The target is a YCII-related domain-containing protein from Bacillota.

Target sequence: MLFMLIVKASKNSEAGNLPPVELMQAMTQFNENLVQAGVRIMARGLHPSSNALRISYPIAGGEPVIMEGPFSEPKDLIAGFILIDVQSKEEAVYWAKRMPDPQGYGEGEIELRQVF

Starting nanobody, numbered sequentially along the chain: QVQLQESGGGLVQAGGSLRLSCAASGHSISSYIMGWFRQAPGKEREFVGAIWYSGGTTSYADSVKDRFTISRDNAKNTVYLEMNNLKPEDTAVYYCAALRGLFGVVKLEEDYHYWGQGTQVTVSS

Predicted complex (target, then binder):
């Protein structure tokens, strides 16, 4: 079963500010644990939204609207993701609960989503 | 973008020592785990070692433990590989690489984002 651990963006990650070094080391160890368990498919961080485009379709059948970043709503943005292949939803939740705070500063949020 | 350039490679006799440098430009390496990899002729590229952000934590391949030392100078934006007691089997092209550790594993070359061009080290008997 495929699940995605989605790391939400924050004001600090959008500004290019690093998490505390202890959290960065804990995240490295977490990724090593996923690989050791044989469940990690891939993982990537994303550039801040200043390097991004949004393409919206506000009118059915109309022209798309292109907006260049940066964008102001960090919790609507993704800072990175980890794709895992696990035996059950319970296993996916087990790994999600073990993820360290990936942002720090009281700003961390992750979302667990099943992938088709 | 981080741009990496290795230097200090060359020919050395077995039992000798060599120091490699990896100069970074474009961005500070202070936010990156810095890794060293090597590729011998006809072989896959292999992990040599890595050094965490402030230099307090290192990891080494078993084949180079106690002979190789990684250090970093974030103020000079440079990482170093000191190689002692060199053996003919250490002959390879040596690469430095940068990893943003939030989403990566230090031993996996596919997790590294930026790579140097490499520097040749040749160890003669």
């Amino acid at each position: 079963m495929l699940f995605m651990l989605i790391v939400k963006a924050s004001k600090n990650s959008e500004a290019g500010n690093l998490p505390p070094v202890e959290l960065m080391q804990a995240m490295t160890q977490f990724n090593e644990n996923l690989v050791q368990a044989g469940v990690r498919i891939m993982a990537r961080g994303l550039h801040p939204s200043s390097n991004a485009l949004r393409i919206s379709y506000p009118i059915a059948g109309g022209e798309p609207v292109i907006m260049e970043g940066p964008f102001s709503e960090p919790k609507d943005l993704i800072a990175g993701f980890i794709l895992i292949d696990v035996q059950s939803k319970e296993e996916a939740v087990y790994w999600a609960k073990r993820m360290p705070d990936p942002q720090g500063y009281g700003e961390g949020e992750i979302e667990l989503r099943q992938v088709f | 973008q981080v741009q990496l350039q290795e230097s200090g490679g060359g020919l050395v006799q077995a039992g000798g020592s060599l120091r490699l440098s990896c100069a970074a430009s474009g961005h500070s390496i202070s936010s990156y785990i810095m890794g060293w990899f090597r590729q011998a002729p006809g072989k896959e590229r292999e992990f040599v070692g890595a050094i965490w952000y402030s230099g307090g934590t290192t990891s080494y391949a078993d084949s180079v433990k106690d002979r190789f030392t990684i250090s970093r100078d974030n103020a000079k934006n440079t990482v170093y590989l000191e190689m002692n007691n060199l053996k003919p089997e250490d002959t390879a092209v040596y690469y430095c690489a940068a990893l943003r550790g939030l989403f990566g594993v230090v031993k996996l070359e596919e997790d590294y984002h930026y790579w140097g061009q490499g520097t040749q080290v040749t160890v003669s008997s």

All structures and outcomes here are computed predictions, not laboratory measurements.

The first variant changed Trp52 to Tyr and Ser54 to Asp in CDR2, and predicted affinity was higher. Tryptophan had rested on the target's Gln25 and Thr28, whereas tyrosine lay along Val21, Met24 and Gln25. Asp54 also reached Val21, and neighboring Tyr53 gained a hydrogen bond to the backbone of target Pro19. The loop seemed better seated against this helix, and the variant became the parent sequence.

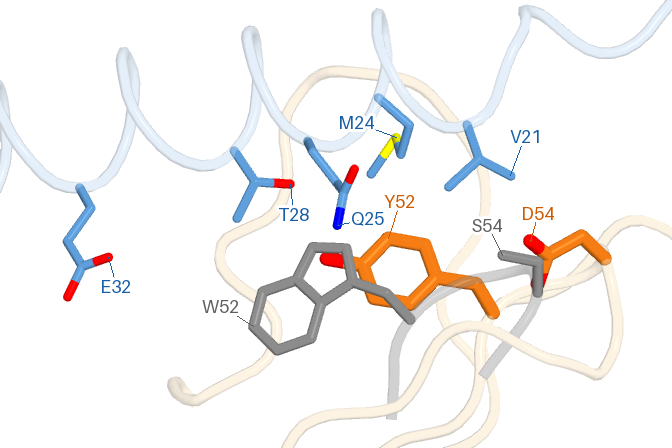
Trp52 to Tyr and Ser54 to Asp near target Val21, Met24, Gln25 and Thr28, with old side chains gray, new ones orange and target residues blue. The close-ups each come from a single predicted structure, whose polar contacts are dashed; the text goes by what most predictions agree on, which may be fewer bonds.

Combining Tyr53 to Phe, Asp54 to Ile and Val105 to His gave much lower predicted affinity. Without its hydroxyl, residue 53 lost the Pro19 hydrogen bond and kept only target Met24, while Tyr52 left Val21 and Met24. Ile54 still touched Val21 and His105 in CDR3 added target Val35, apparently too little to offset the loosened CDR2.

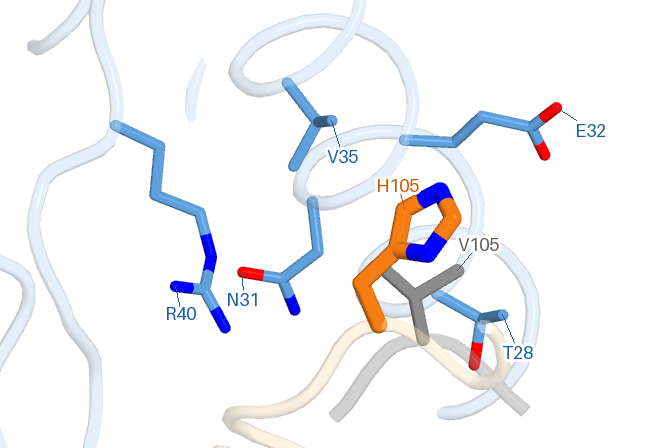
Val105 to His beside target Asn31, Glu32 and Val35.

Tyr52 to Ile, Tyr53 to Val and Phe103 to Trp were together predicted to be harmful. The smaller CDR2 side chains gave up most of the surface the tyrosines had covered. Trp103 occupied roughly phenylalanine's site against the target's strands, near Val7, Gly45 and Gly80, but lacked its backbone hydrogen bond to Arg40.

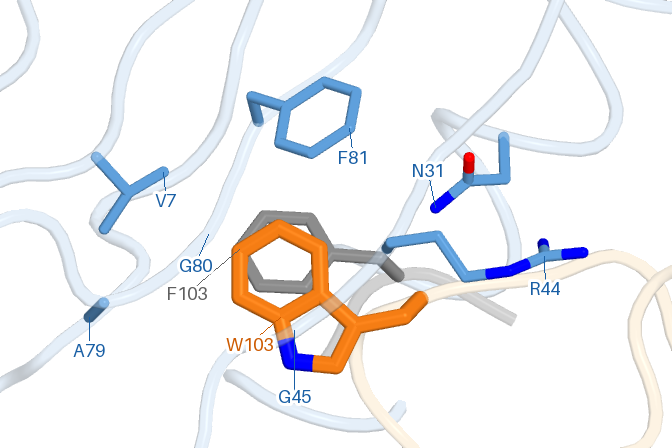
Phe103 to Trp among target Val7, Arg44, Gly45, Gly80 and Phe81.

With Thr57 to Ser and Phe103 to Ser, predicted affinity was essentially unchanged, and the parent sequence stayed. Ser57 only grazed target Val21 and Gln25. Ser103 surrendered much of the ring's hydrophobic contact but hydrogen-bonded to the target backbone at Arg44 and Gly45, while the binder's Leu102 shifted toward Val7. The large ring was apparently dispensable.

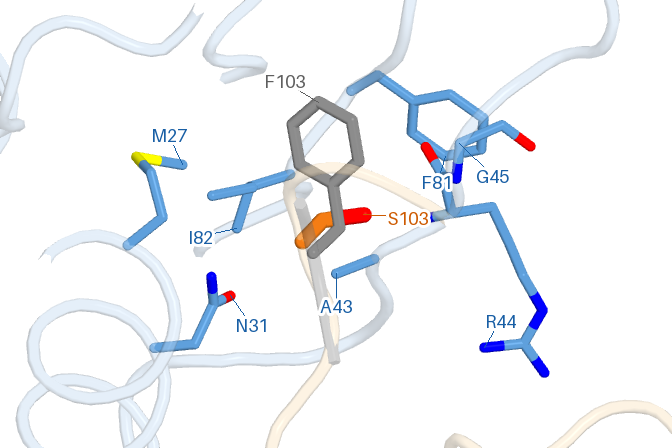
Phe103 to Ser near target Ala43, Arg44 and Gly45.

Leu102 to Ile, Phe103 to Gly and Glu109 to Pro came next, and the set was predicted to be helpful. Leucine had lain against target Pro19, Met24 and Met27. Isoleucine instead took up Val7 and Gly80, formerly covered by phenylalanine, and its backbone hydrogen-bonded to Asn31. Gly103 kept the backbone bond to Arg40, and Tyr52 gained a hydrogen bond to Thr28. Removing the ring may have made room for isoleucine. Residue 109 had no steady contact in either form. This became the parent sequence.

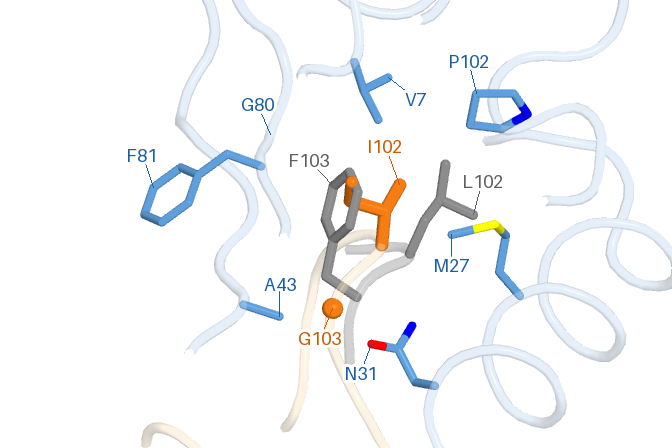
Leu102 to Ile and Phe103 to Gly around target Val7, Met27, Asn31 and Gly80.

Predicted affinity fell with Ser31 to Leu in CDR1 and Tyr53 to Phe. Leucine touched target Leu18 just as serine had. Phenylalanine preserved the ring contacts with Leu18, Val21 and Met24, leaving the missing hydrogen bond to Pro19 as the visible difference and a plausible cause.

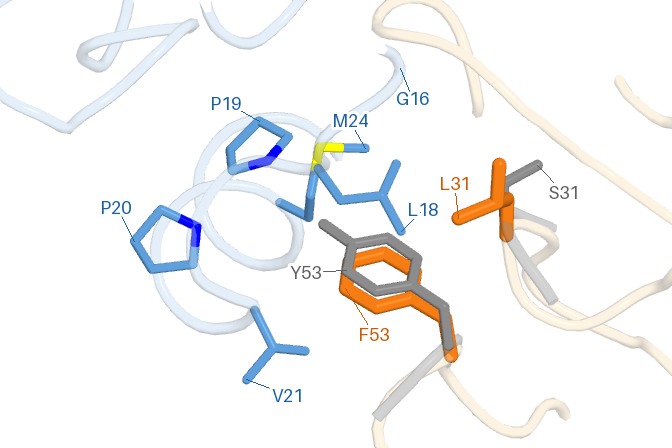
Ser31 to Leu and Tyr53 to Phe near target Leu18, Pro19, Val21 and Met24.

Tyr53 to Trp with Val106 to His also lowered predicted affinity. Tryptophan covered the same hydrophobic residues as tyrosine without bonding to Pro19, and Tyr52 lost target Val21. In CDR3, histidine only brushed Thr28, against which valine had packed.

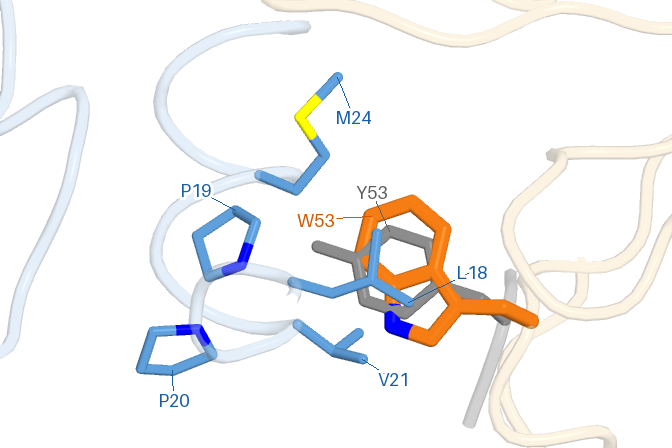
Tyr53 to Trp beside target Leu18, Pro19, Val21 and Met24.

For Ser31 to Ala and Val106 to Leu, predicted affinity was higher. The positions kept their respective target partners, Leu18 and Thr28, and Ile102 additionally reached Ile82. Slightly more hydrophobic side chains may suit these spots, though the contacts explain little of the gain. Both substitutions entered the parent sequence.

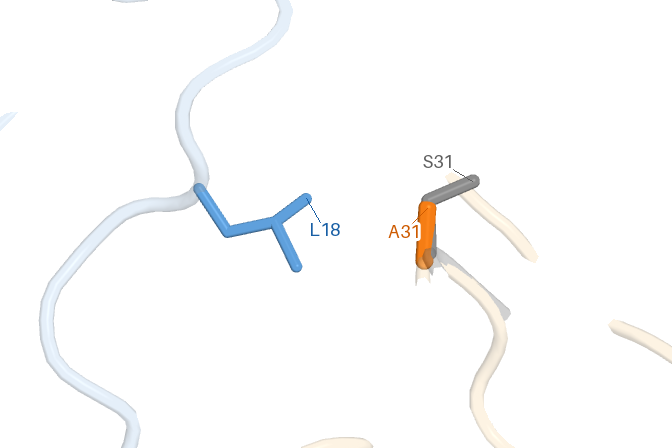
Ser31 to Ala next to target Leu18.

The pairing of Gly104 to Ser and Val105 to Ile was predicted to be harmful. Serine hydrogen-bonded to target Thr28, which glycine had only skimmed, and isoleucine added Val35. However, Gly103 lost its bond to Arg40, Leu106 left Thr28, and the salt bridge from Lys107 to target Glu32 disappeared. The added bulk may have displaced the loop.

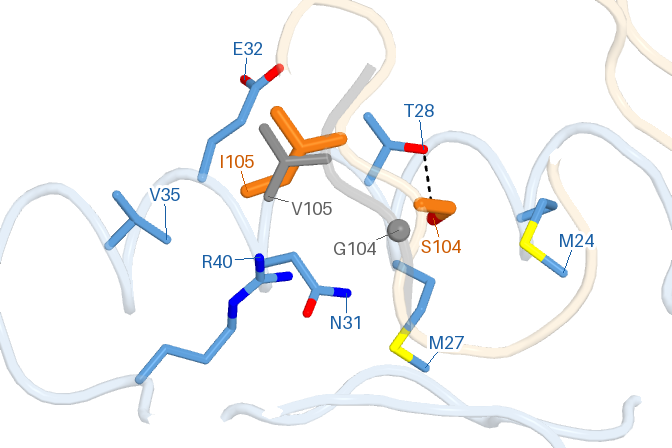
Gly104 to Ser and Val105 to Ile near target Thr28, Asn31, Glu32, Val35 and Arg40.

Predicted affinity dropped sharply with Tyr52 to Gln and Ile102 to Lys. The variant could not be placed reliably on the target, so its contacts are unknown. It removed the ring lying along the target helix and put a charge where isoleucine had met Val7 and Ile82, and either could have been costly.

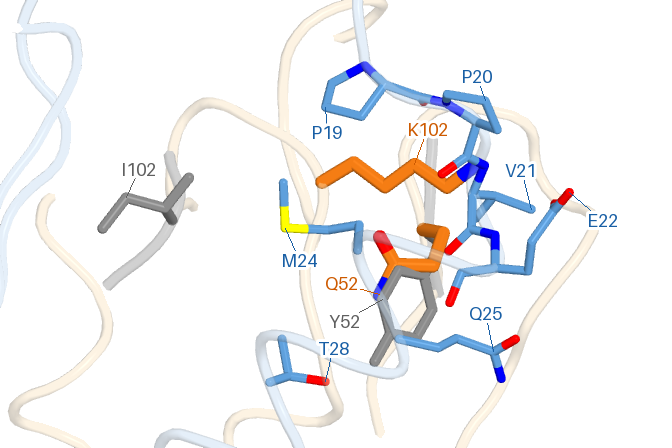
Tyr52 to Gln and Ile102 to Lys, overlaid on the parent sequence's pose, with target Val21, Met24, Gln25 and Thr28.

Changing Tyr53 to Ser and Asp54 to Trp gave lower predicted affinity. Serine scarcely reached the target. Trp54 left aspartate's partner, Val21, for Leu18, Pro19 and Pro20, and even took over the hydrogen bond to Pro19. That bond alone therefore seemed insufficient without the tyrosine ring on Val21 and Met24.

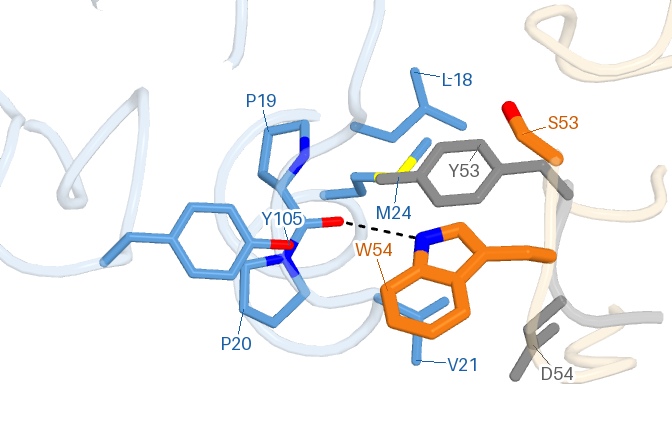
Tyr53 to Ser and Asp54 to Trp near target Leu18, Pro19, Pro20, Val21 and Met24.

Leu106 to Arg and Leu108 to Gln were jointly predicted to be harmful. The leucines had covered target Thr28 and Val35, whereas both replacements turned to Asn31, and arginine brought its positive charge near Arg40. The backbone bonds from Ile102 to Asn31 and Gly103 to Arg40 were lost, suggesting that repulsion or weaker hydrophobic packing had unsettled CDR3.

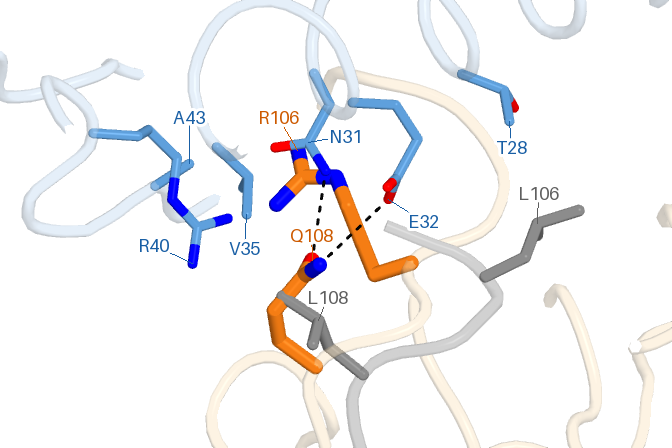
Leu106 to Arg and Leu108 to Gln beside target Thr28, Asn31, Val35 and Arg40.

A variant carrying Tyr53 to Leu and Asp111 to Tyr had far lower predicted affinity. Leucine lost target Val21 and the Pro19 bond, and Ala31 left Leu18. Tyr111 lay against target Arg40 and Arg44 and hydrogen-bonded to Arg40, but a neutral ring could not reproduce aspartate's salt bridge to that residue.

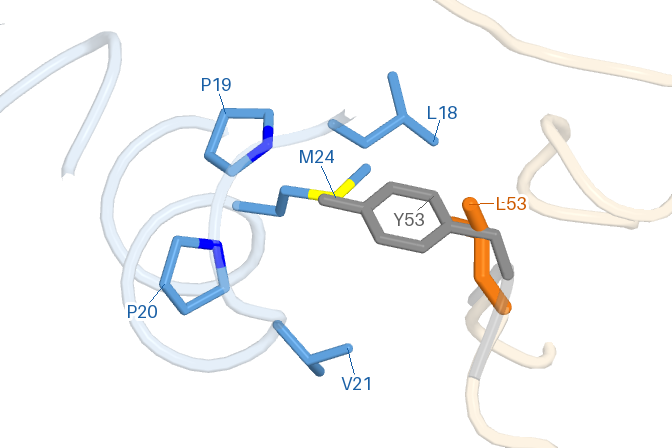
Tyr53 to Leu near target Leu18, Pro19, Val21 and Met24.

Asp54 to Met with Gly101 to Thr reduced predicted affinity. Methionine touched target Val21 as aspartate had, and threonine, like glycine, made only glancing contact around Met24 and Gly45. The contacts do not explain this result.

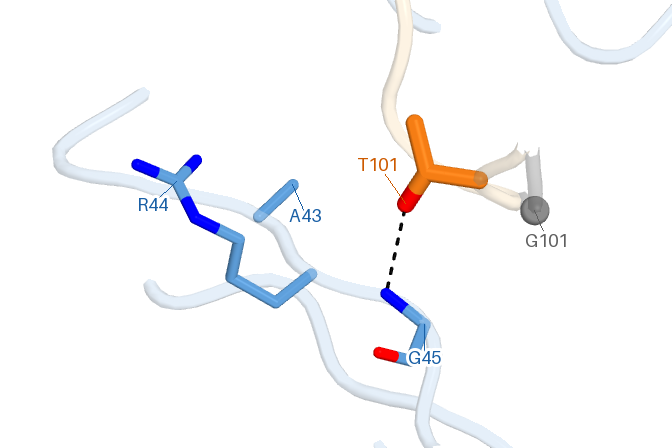
Gly101 to Thr beside target Ala43, Arg44 and Gly45.

Tyr53 to Asn and Thr57 to Asp were predicted to be very harmful in combination. Asparagine can donate hydrogen bonds, but it made none to target Pro19 and lost Val21, probably being too short. Ala31 again left Leu18. Asp57 turned threonine's faint contact with Gln25 into a hydrogen bond, which did not appear to compensate.

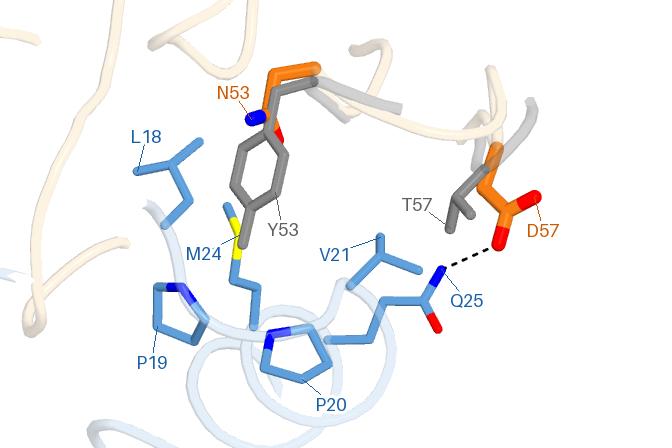
Tyr53 to Asn and Thr57 to Asp near target Pro19, Val21, Met24 and Gln25.

With Ile102 to Lys and Val105 to Ile, predicted affinity was much lower. Lysine kept the backbone bond to Asn31 but abandoned Val7, Gly80 and Ile82 for the target's Pro102 and Gln103, as might be expected of a charge avoiding a hydrophobic site. Ile105 spread onto Val35 and Arg40, while Leu108 lost Val35 and Lys107 lost its salt bridge, hinting at crowding.

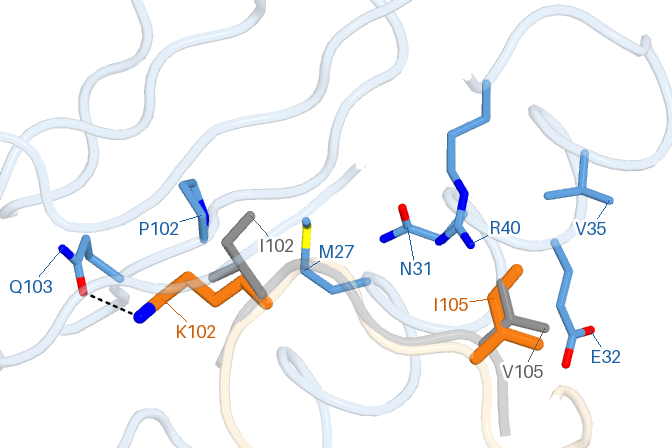
Ile102 to Lys and Val105 to Ile with target Asn31, Val35, Arg40, Pro102 and Gln103.

Tyr53 to Phe together with Gly104 to Ser was predicted to be harmful. Phenylalanine kept the hydrophobic contacts but lacked the Pro19 bond. Ser104 touched the target only lightly, and Gly103 lost its bond to Arg40, as it had in the earlier variant with this serine.

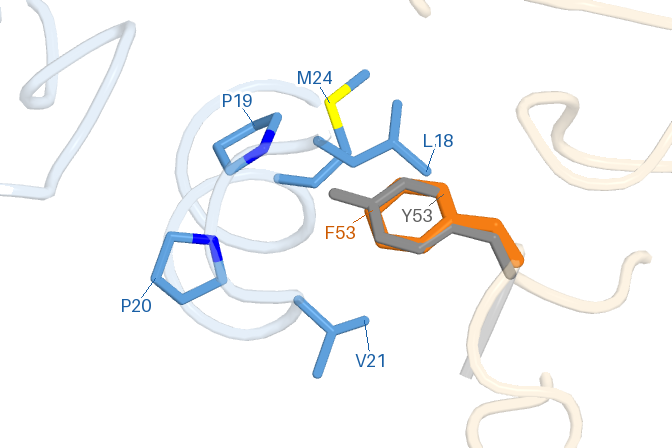
Tyr53 to Phe beside target Leu18, Pro19, Val21 and Met24.

The best design was thus the parent sequence carrying Ala31, Tyr52, Asp54, Ile102, Gly103, Leu106 and Pro109. Its interface was modelled with confidence, and its predicted affinity was far higher than that of the starting nanobody.

Final sequence: QVQLQESGGGLVQAGGSLRLSCAASGHSISAYIMGWFRQAPGKEREFVGAIYYDGGTTSYADSVKDRFTISRDNAKNTVYLEMNNLKPEDTAVYYCAALRGIGGVLKLPEDYHYWGQGTQVTVSS

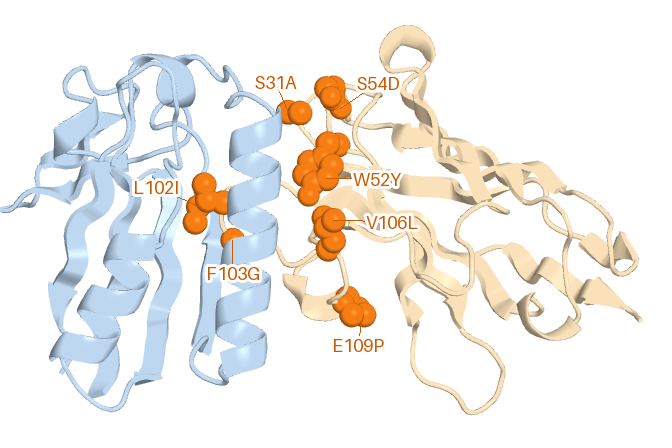
The final complex, with the target pale blue, the binder pale orange and side chains that differ from the start as orange spheres.

Since substitutions always came in groups, the preferences at single positions remain inferences. In CDR2, the predictions favored Tyr52 along the target helix from Val21 to Thr28, Asp54 beside it, and Tyr53, which combined a ring on Leu18, Val21 and Met24 with a hydrogen bond to the Pro19 backbone. Every variant that replaced Tyr53 had lower predicted affinity. In CDR1, a small alanine sufficed against Leu18.

In CDR3, they favored a branched hydrophobic side chain at 102 against target Val7 and Ile82, followed by glycines at 103 and 104, with the backbone bonded to Asn31 and Arg40. Val105, Leu106 and Leu108 supplied aliphatic cover for the helix from Thr28 to Val35, while Lys107 and Asp111 complemented the target's Glu32 and Arg40. The predictions argued against lysine at 102, added bulk at 104 or 105, a positive charge near Arg40, and new contacts gained at the expense of these backbone bonds and salt bridges.